The target was a DUF302 domain-containing protein from a Bdellovibrionales bacterium, possibly a single domain of it: MKLLLTLLVAGMFNAPTAWSAAGLVSVASQNDVQRTVDLLKQKAKTFGFEVVLVLDNASKTKDKKHGKLLLLDNPKHEWPLLSKSDTIGVDLPLKVLTFADKEGQVWMTYMDPRSIAARHNVSDSDEAEKLADALSSLTLVAATGKRQN

The starting design was a 66-residue helical minibinder: DVVAELERLAESASPKERRILNFFKRQLESAQAFLSHADDDELIEQGREVYRAYAKRAVRYMKYLR

Computed backbone of the complex, before any changes:
């Protein structure tokens, strides 16, 4: 059974390079795009966020209707980050992209606030840790939430 | 004019405050630049919506400073 062992080793070789290099967090949603976004909007305030804007990138052409970009504000933690770096504003406000992939699986993806802070040399940031925890909690709720009546 | 007010406040702001004021100014300028190149009604409306959202955030920060 040497062939099976070789396939397992090859699989491990390809595993996580894109994940570790990107700083991206991807969360699989049990809900469709619209419901996932509705839950993100509904629950944002619970985790300290205000929804600044929802951008819909599907209306221009029929073949690009699968994603919504949510911009999230948290002045309590974002203003201190902005005050510490001339460049971190390139990555703020925080953004969550919700989209359906080719197989129909819905994802939320965002840049980890800790990775954002690190790339702008704002190391050891309690603000970035709190934003990361809040986004993780918000996206988990949106991924697993059920319809409310 | 929100950009003009951001510029005025930045002249006398601390270094930390100036970074935040400049961040909001750059956001508004990016929306203005987008609008200057938008060539259909849907893109124009998107750009205006972005500008309004960015302006609201800038005004919120300027009120905090006062």
């Amino acid at each position: 059974m040497k062939l099976l062992l070789t396939l397992l080793v090859a699989g491990m070789f390809n595993a996580p390079t894109a994940w570790s290099a990107a700083g991206l967090v991807s969360v699989a949603s049990q809900n469709d795009v619209q419901r996932t976004v509705d839950l993100l909007k509904q629950k944002a305030k619970t985790f300290g966020f205000e929804v600044v804007l929802v951008l819909d990138n599907a209306s221009k052409t029929k073949d690009k209707k699968h994603g919504k970009l949510l911009l999230l504000d948290n002045p309590k933690h974002e203003w201190p980050l902005l005050s510490k770096s001339d460049t971190i504003g390139v990555d703020l406000p925080l953004k969550v992209l919700t989209f359906a992939d080719k197989e129909g699986q819905v994802w939320m993806t965002y840049m980890d606030p800790r990775s954002i802070a690190a790339r702008h040399n704002v190391s050891d940031s309690d603000e970035a840790e709190k934003l990361a925890d809040a986004l993780s909690s918000l996206t988990l709720v949106a991924a697993t939430g059920k319809r409310q009546n | 004019d929100v950009v003009a007010e951001l510029e005025r406040l930045a002249e006398s702001a601390s270094p930390k405050e100036r970074r935040i004021l400049n961040f909001f100014k750059r956001q508004l300028e990016s929306a203005q630049a987008f609008l200057s190149h938008a060539d259909d009604d849907e893109l124009i409306e998107q750009g205006r919506e972005v500008y309004r959202a960015y302006a609201k955030r800038a005004v919120r920060y300027m009120k905090y400073l006062r």

The site spanned a patch of target strands and the helices and loops beside it. The strands presented hydrophobic V52, L53 and L71 along with acidic E50 and D73. Next to them lay a largely nonpolar surface formed by W79, L82, G89, L92 and P93, bordered by polar S83, S85 and D86.

From the binder's second helix, I20 and F23 covered the area around target L82, K16 rested against target S83, and R19 paired with target D86. From its third helix, E49, V50 and A53 gathered around target L53, R57 and R60 met the acidic strand residues, and Y61 and Y64 lay against target W79. All the structures and binding effects described here were computational estimates, which only experiments could confirm. Each variant was made from, and compared with, the best design up to that point, called the reference.

The first variant, K16Q/R60N/Y61I, was far less likely to bind, by the model. It could not be placed on the target with confidence, so only the old contacts offered clues. Asparagine was too short and lacked the charge to reproduce the salt bridges from R60 to target E50 and D73, and isoleucine took away an aromatic partner of target W79. Either loss could have mattered, as could the change beside target S83.

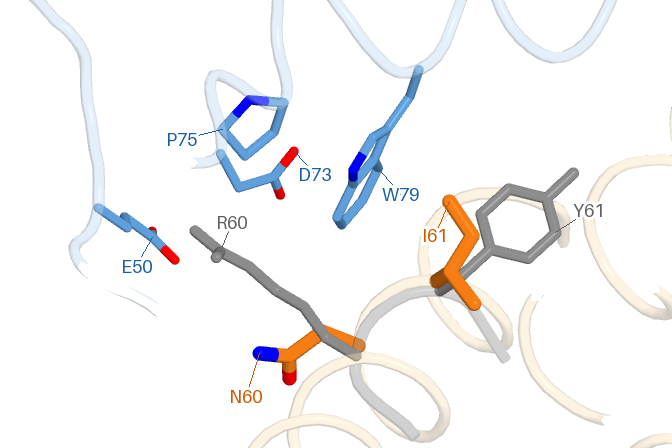
Binder mutations R60N and Y61I near target E50, D73, P75 and W79, with old side chains in gray, new ones in orange and target residues in blue. Here and below, any dashes link polar atoms that lie close in one sampled model; only those that persist from model to model count as bonds in the text.

L43Q/R57N/Y64N had much lower predicted affinity, again without a reliable binding mode. Binder L43 had made no steady contact, but R57 had lain across target V52 and P93 while pairing with D73, and Y64 had touched target W79. Short polar side chains might have left these surfaces uncovered, although the mutations could not be judged separately.

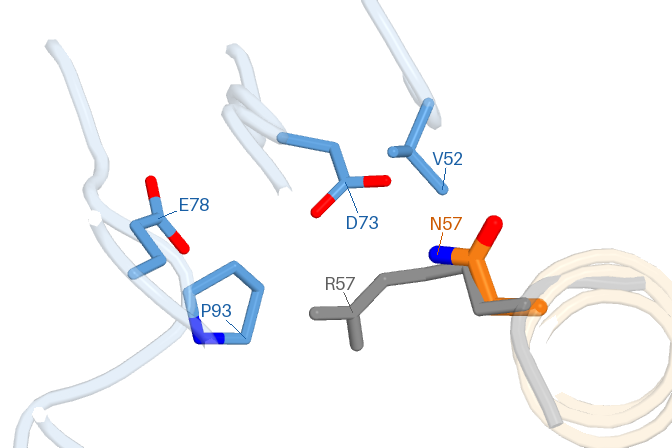
Binder mutation R57N with target V52, D73, E78 and P93.

For E49Q, the predicted effect was neutral. The glutamate had leaned on target L53, whereas the glutamine only grazed it. Neither the charge nor that contact seemed to contribute much, and the starting design remained the reference.

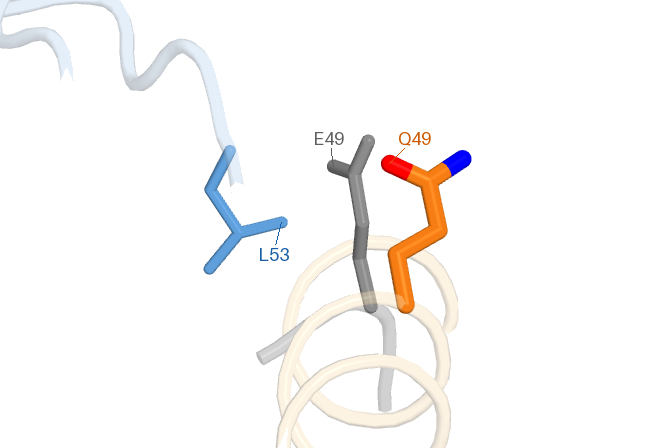
Binder mutation E49Q beside target L53.

R57D had a strongly negative predicted effect and left no trustworthy model of the complex. Aspartate removed the long side chain that had covered target V52 and P93, and it put a negative charge where arginine had paired with target D73. Lost packing combined with charge repulsion was a plausible explanation.

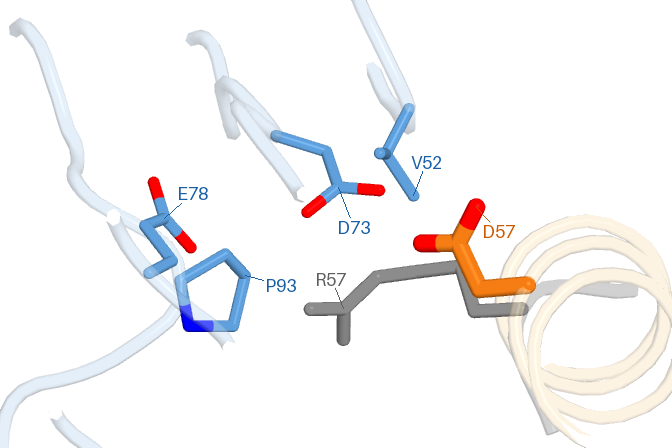
Binder mutation R57D with target V52, D73, E78 and P93.

With I20V, predicted affinity was about the same. Valine, one carbon smaller, kept the contacts with target L82 and S83 but no longer reached W79. That extra reach appeared dispensable, but the mutation brought no gain and was not kept.

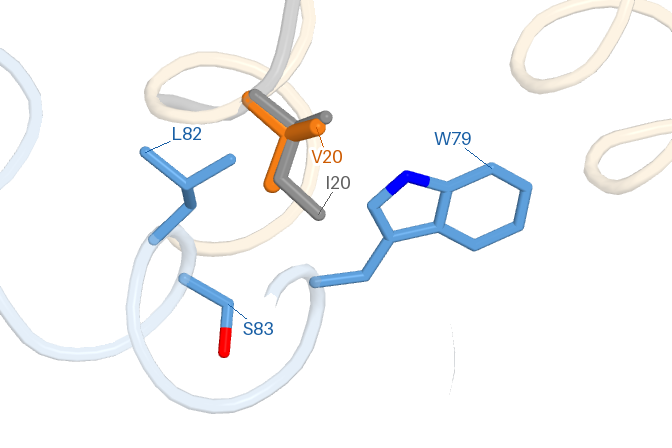
Binder mutation I20V against target W79, L82 and S83.

Y64H was about as likely to bind as the reference, by the model. Histidine lay against target W79 as tyrosine had, suggesting that a smaller ring could do the job. Elsewhere, binder R19 added packing with target D86 and binder R60 with target P75, without evident benefit. The reference was unchanged.

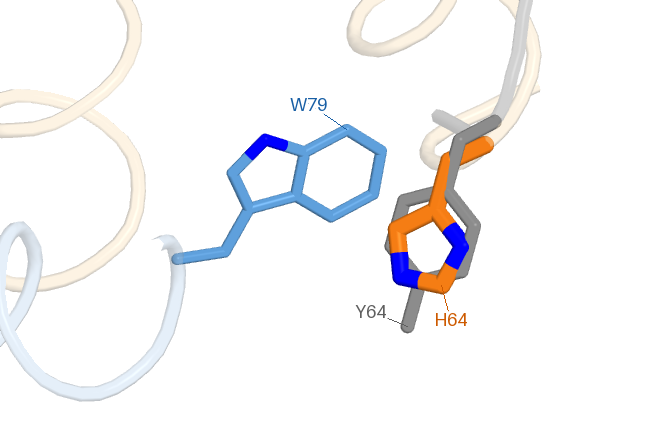
Binder mutation Y64H beside target W79.

F23V also left predicted affinity essentially where it was, and was set aside. Valine still touched target L82 and G89 but lost L92. Meanwhile binder F24 met target L82, binder Q27 hydrogen-bonded to the target L92 backbone, and binder K56 paired with target E50, while binder E49 lost its contact with target L53. These adjustments may have made up for the missing ring.

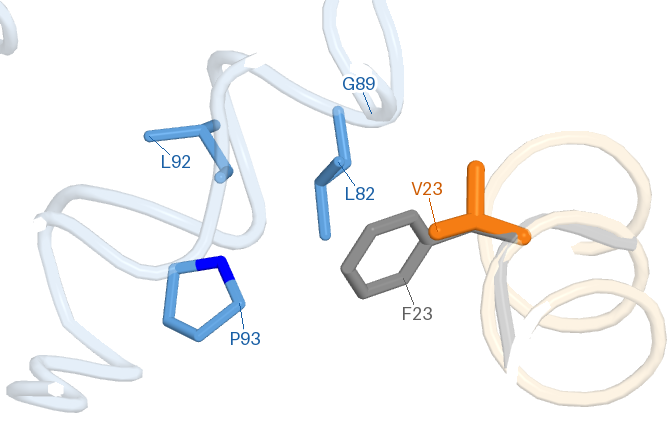
Binder mutation F23V with target L82, G89, L92 and P93.

The predicted effect of M62I was neutral. Neither side chain made steady contact with the target, so the indifference was unsurprising. Binder R60 again picked up target P75, and the starting design stayed as the reference.

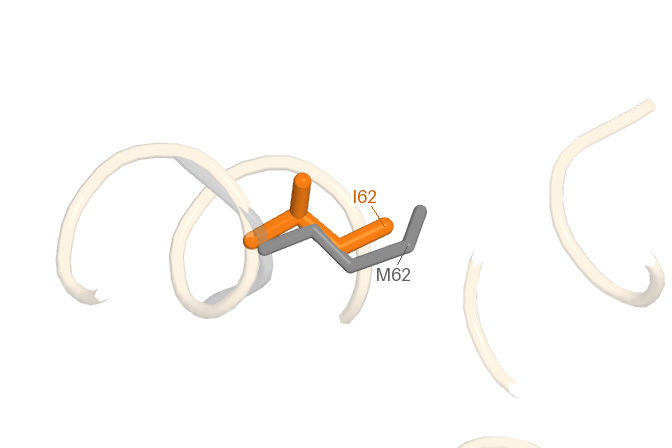
Binder mutation M62I, with no target residue close enough to be drawn.

Q27T/K56F/R60Y lowered predicted affinity, and its position on the target became uncertain. Binder Q27 had only brushed target L92 and P93, and binder K56 had barely reached target E50. The most obvious chemical loss was the charge of R60, since tyrosine could not form salt bridges with target E50 and D73. Still, this variant did not isolate that mutation.

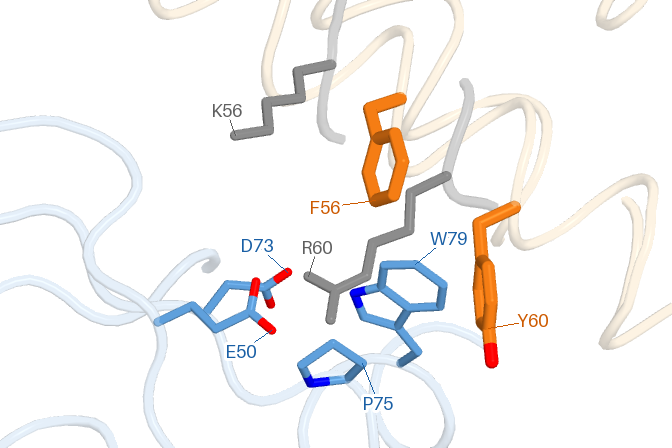
Binder mutations R60Y and K56F with target E50, D73, P75 and W79.

R19I alone made the design far less likely to bind, by the model. The arginine had hydrogen-bonded to the backbone of target S83, lain along S83 and S85, and formed a salt bridge with D86. Isoleucine could supply neither polar interaction, and no convincing complex emerged. R19 therefore looked like an anchor at this edge of the site.

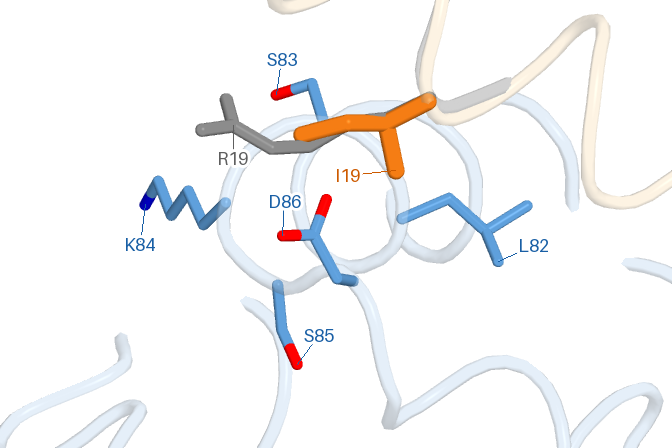
Binder mutation R19I, with the variant laid onto the earlier design's pose, near target L82, S83, K84, S85 and D86.

K16G raised predicted affinity and became the new reference. The lysine had rested against target S83, which glycine scarcely touched. Binder R19 gained packing with target D86, and binder R60 with target P75, but the same contacts had appeared with the neutral Y64H, so they did not explain the gain. Removing the side chain may have let this end of the helix settle more comfortably.

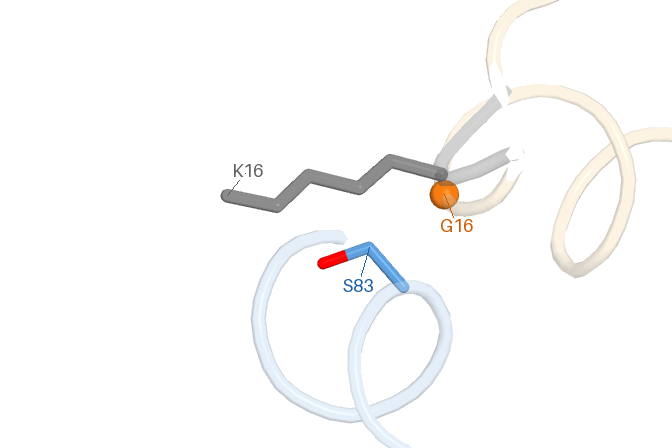
Binder mutation K16G beside target S83.

On that background, F23Y had a strongly positive predicted effect. Tyrosine preserved the ring's contacts with target L82, G89 and L92 and added a hydrogen bond to the L92 backbone. Binder R57 also gained a salt bridge with target E78. Since the only chemical addition was a hydroxyl, and valine had done about as well as phenylalanine, the benefit probably came from the new hydrogen bond, with the ring holding the hydroxyl in place. The reference now carried K16G/F23Y.

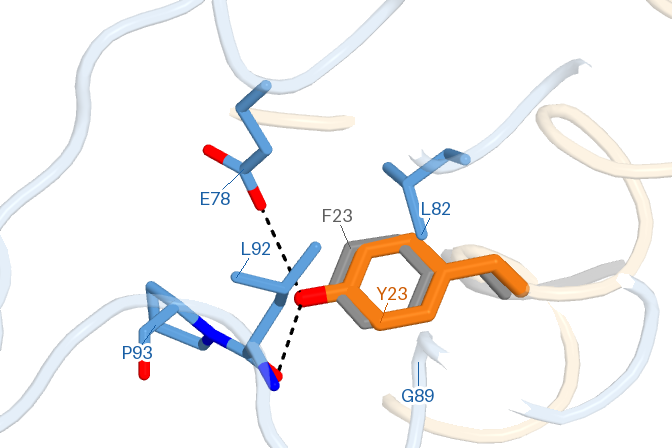
Binder mutation F23Y with target E78, L82, G89, L92 and P93.

Predicted affinity was much lower for Y61R, which had no well-defined placement. The tyrosine had lain against target W79. Arginine can stack on tryptophan, but here a flexible, charged side chain apparently could not replace the ring. The earlier variant containing Y61I was consistent with a preference for an aromatic residue.

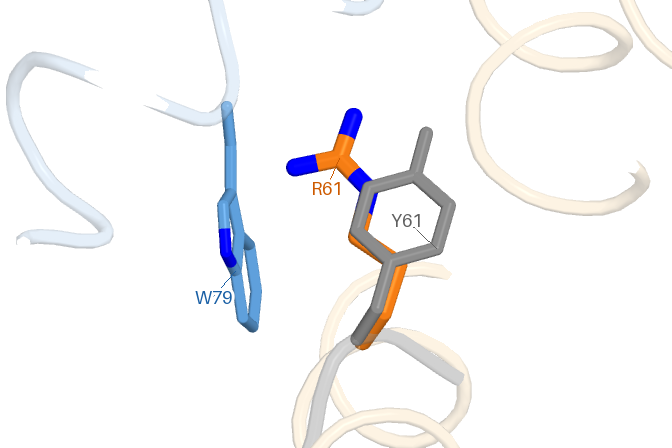
Binder mutation Y61R beside target W79.

By the model, I20M/Y23E/Y64S was far less likely to bind, and its contacts could not be assigned reliably. Glutamate put a charge where Y23 had covered nonpolar target L82, G89 and L92. Serine removed a ring from beside target W79, and methionine changed the shape presented to target W79, L82 and S83. Y23E was a natural suspect, though the others could have contributed.

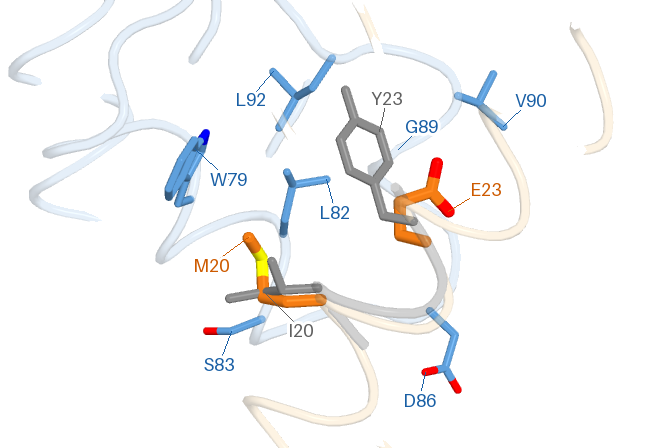
Binder mutations Y23E and I20M with target W79, L82, S83, D86, G89, V90 and L92.

For F24L/Q27Y/R57L, the predicted effect was strongly negative, with no dependable complex to inspect. Leucine gave up the salt bridges from R57 to target D73 and E78 and may have fitted poorly over V52 and P93. Binder F24 and Q27 had made only glancing contacts, but a bulky tyrosine near target L92 and P93 might have crowded the interface. The cause remained unresolved.

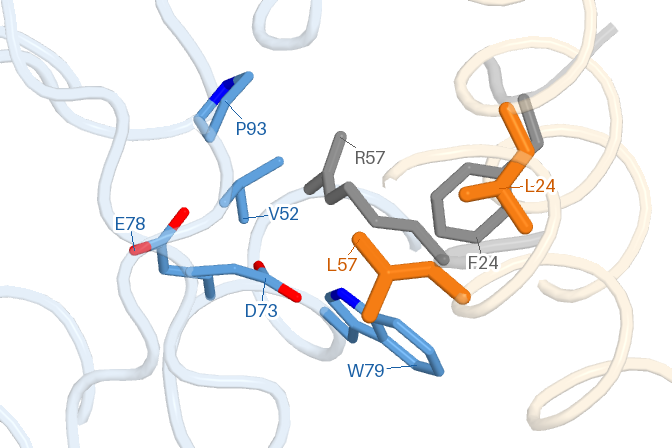
Binder mutations R57L and F24L with target V52, D73, E78, W79 and P93.

Y64H came up again, now on the K16G/F23Y reference, and predicted affinity was about unchanged. Histidine once more preserved the contact with target W79, supporting the view that either ring would serve. The reference retained its tyrosine.

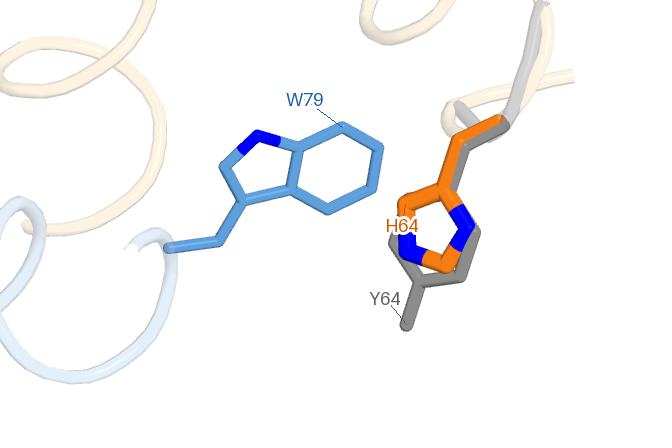
Binder mutation Y64H against target W79.

G16H/R19H/Y54I had much lower predicted affinity, although its modelled interface looked reasonable. Both histidines hydrogen-bonded to the backbone of target S83. H19 exchanged the salt bridge with target D86 for a hydrogen bond and lost S85, while I54 gave up the tyrosine's light contacts with target L53 and L71.

Elsewhere, binder Q27, Q46 and K56 gained contacts with target L92, L55 and E50, respectively, while binder E49 lost target L53 and binder R57 lost its bridge to target E78. A need for arginine at position 19 would fit both this result and R19I, but the variant also undid the favorable glycine. New contacts alone were evidently a poor guide to the outcome.

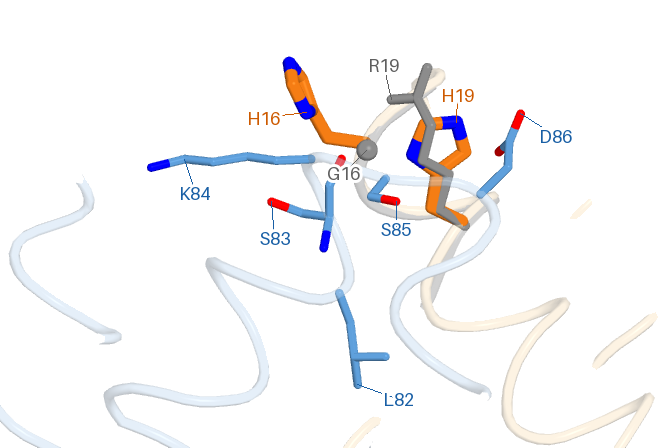
Binder mutations R19H and G16H with target L82, S83, K84, S85 and D86.

K56Y/R57M/Y64H was more likely to bind, by the model, and became the reference. Binder K56 had made no steady contact in the preceding reference, whereas Y56 lay against target E50 and V52 and hydrogen-bonded to E50. M57 kept the packing against target V52 and D73 but gave up P93 and the salt bridges to D73 and E78. Binder Y54 now met target P93, binder H64 stayed against target W79, and binder E49 lost target L53.

Because Y64H had been neutral alone, the gain probably arose at position 56, position 57 or both. The salt bridges of R57 were dispensable in this setting, perhaps because long, unbranched methionine preserved much of arginine's packing while its neighbors made up the rest.

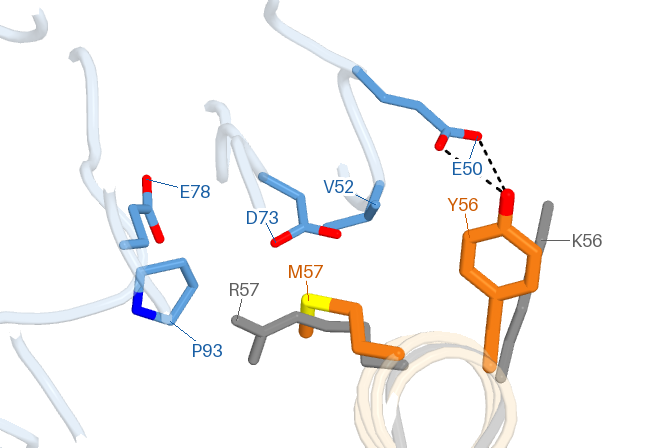
Binder mutations R57M and K56Y with target E50, V52, D73, E78 and P93.

The best design overall thus carried K16G/F23Y/K56Y/R57M/Y64H, with much higher predicted affinity than the start. Its interface was confidently modelled and also included a salt bridge from binder E42 to target K60.

Its sequence was: DVVAELERLAESASPGERRILNYFKRQLESAQAFLSHADDDELIEQGREVYRAYAYMAVRYMKHLR

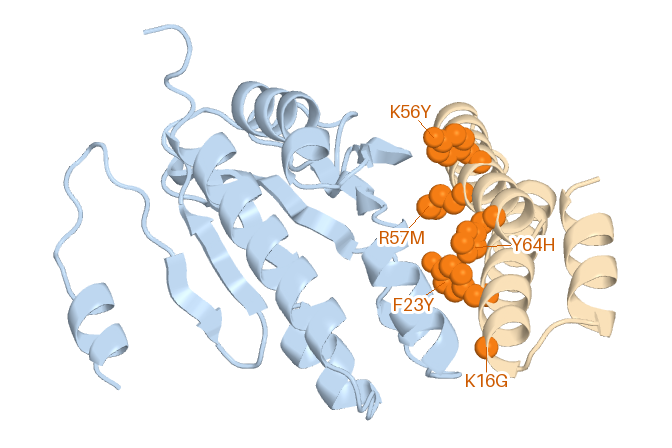
The whole final complex, with the target in pale blue, the binder in pale orange and the side chains that differ from the start as orange spheres.

Taken together, the predictions favored a binder that covered the target's nonpolar surface and secured it with well-placed polar interactions. On the binder's second helix, that meant arginine at 19 for target D86 and the S83 backbone, and tyrosine at 23 to cover target L82 and G89 while bonding to the L92 backbone. Isoleucine or valine served at 20, and glycine was preferred to lysine at 16.

On the third helix, the predictions favored rings against target W79, with tyrosine at 61 and either tyrosine or histidine at 64. Over the target strands, the best combination was tyrosine at 56 with methionine at 57, supported by binder V50 on target L53 and binder Y54 on target L71 and P93. Arginine at 60 seemed worth keeping for target E50 and D73, although it was only ever replaced alongside other mutations. Binder positions 49 and 62 tolerated conservative changes. The clearest things to avoid were a hydrophobic replacement for the arginine at 19, an acid at 57 facing target D73, and a flexible, charged side chain in place of the ring at 61.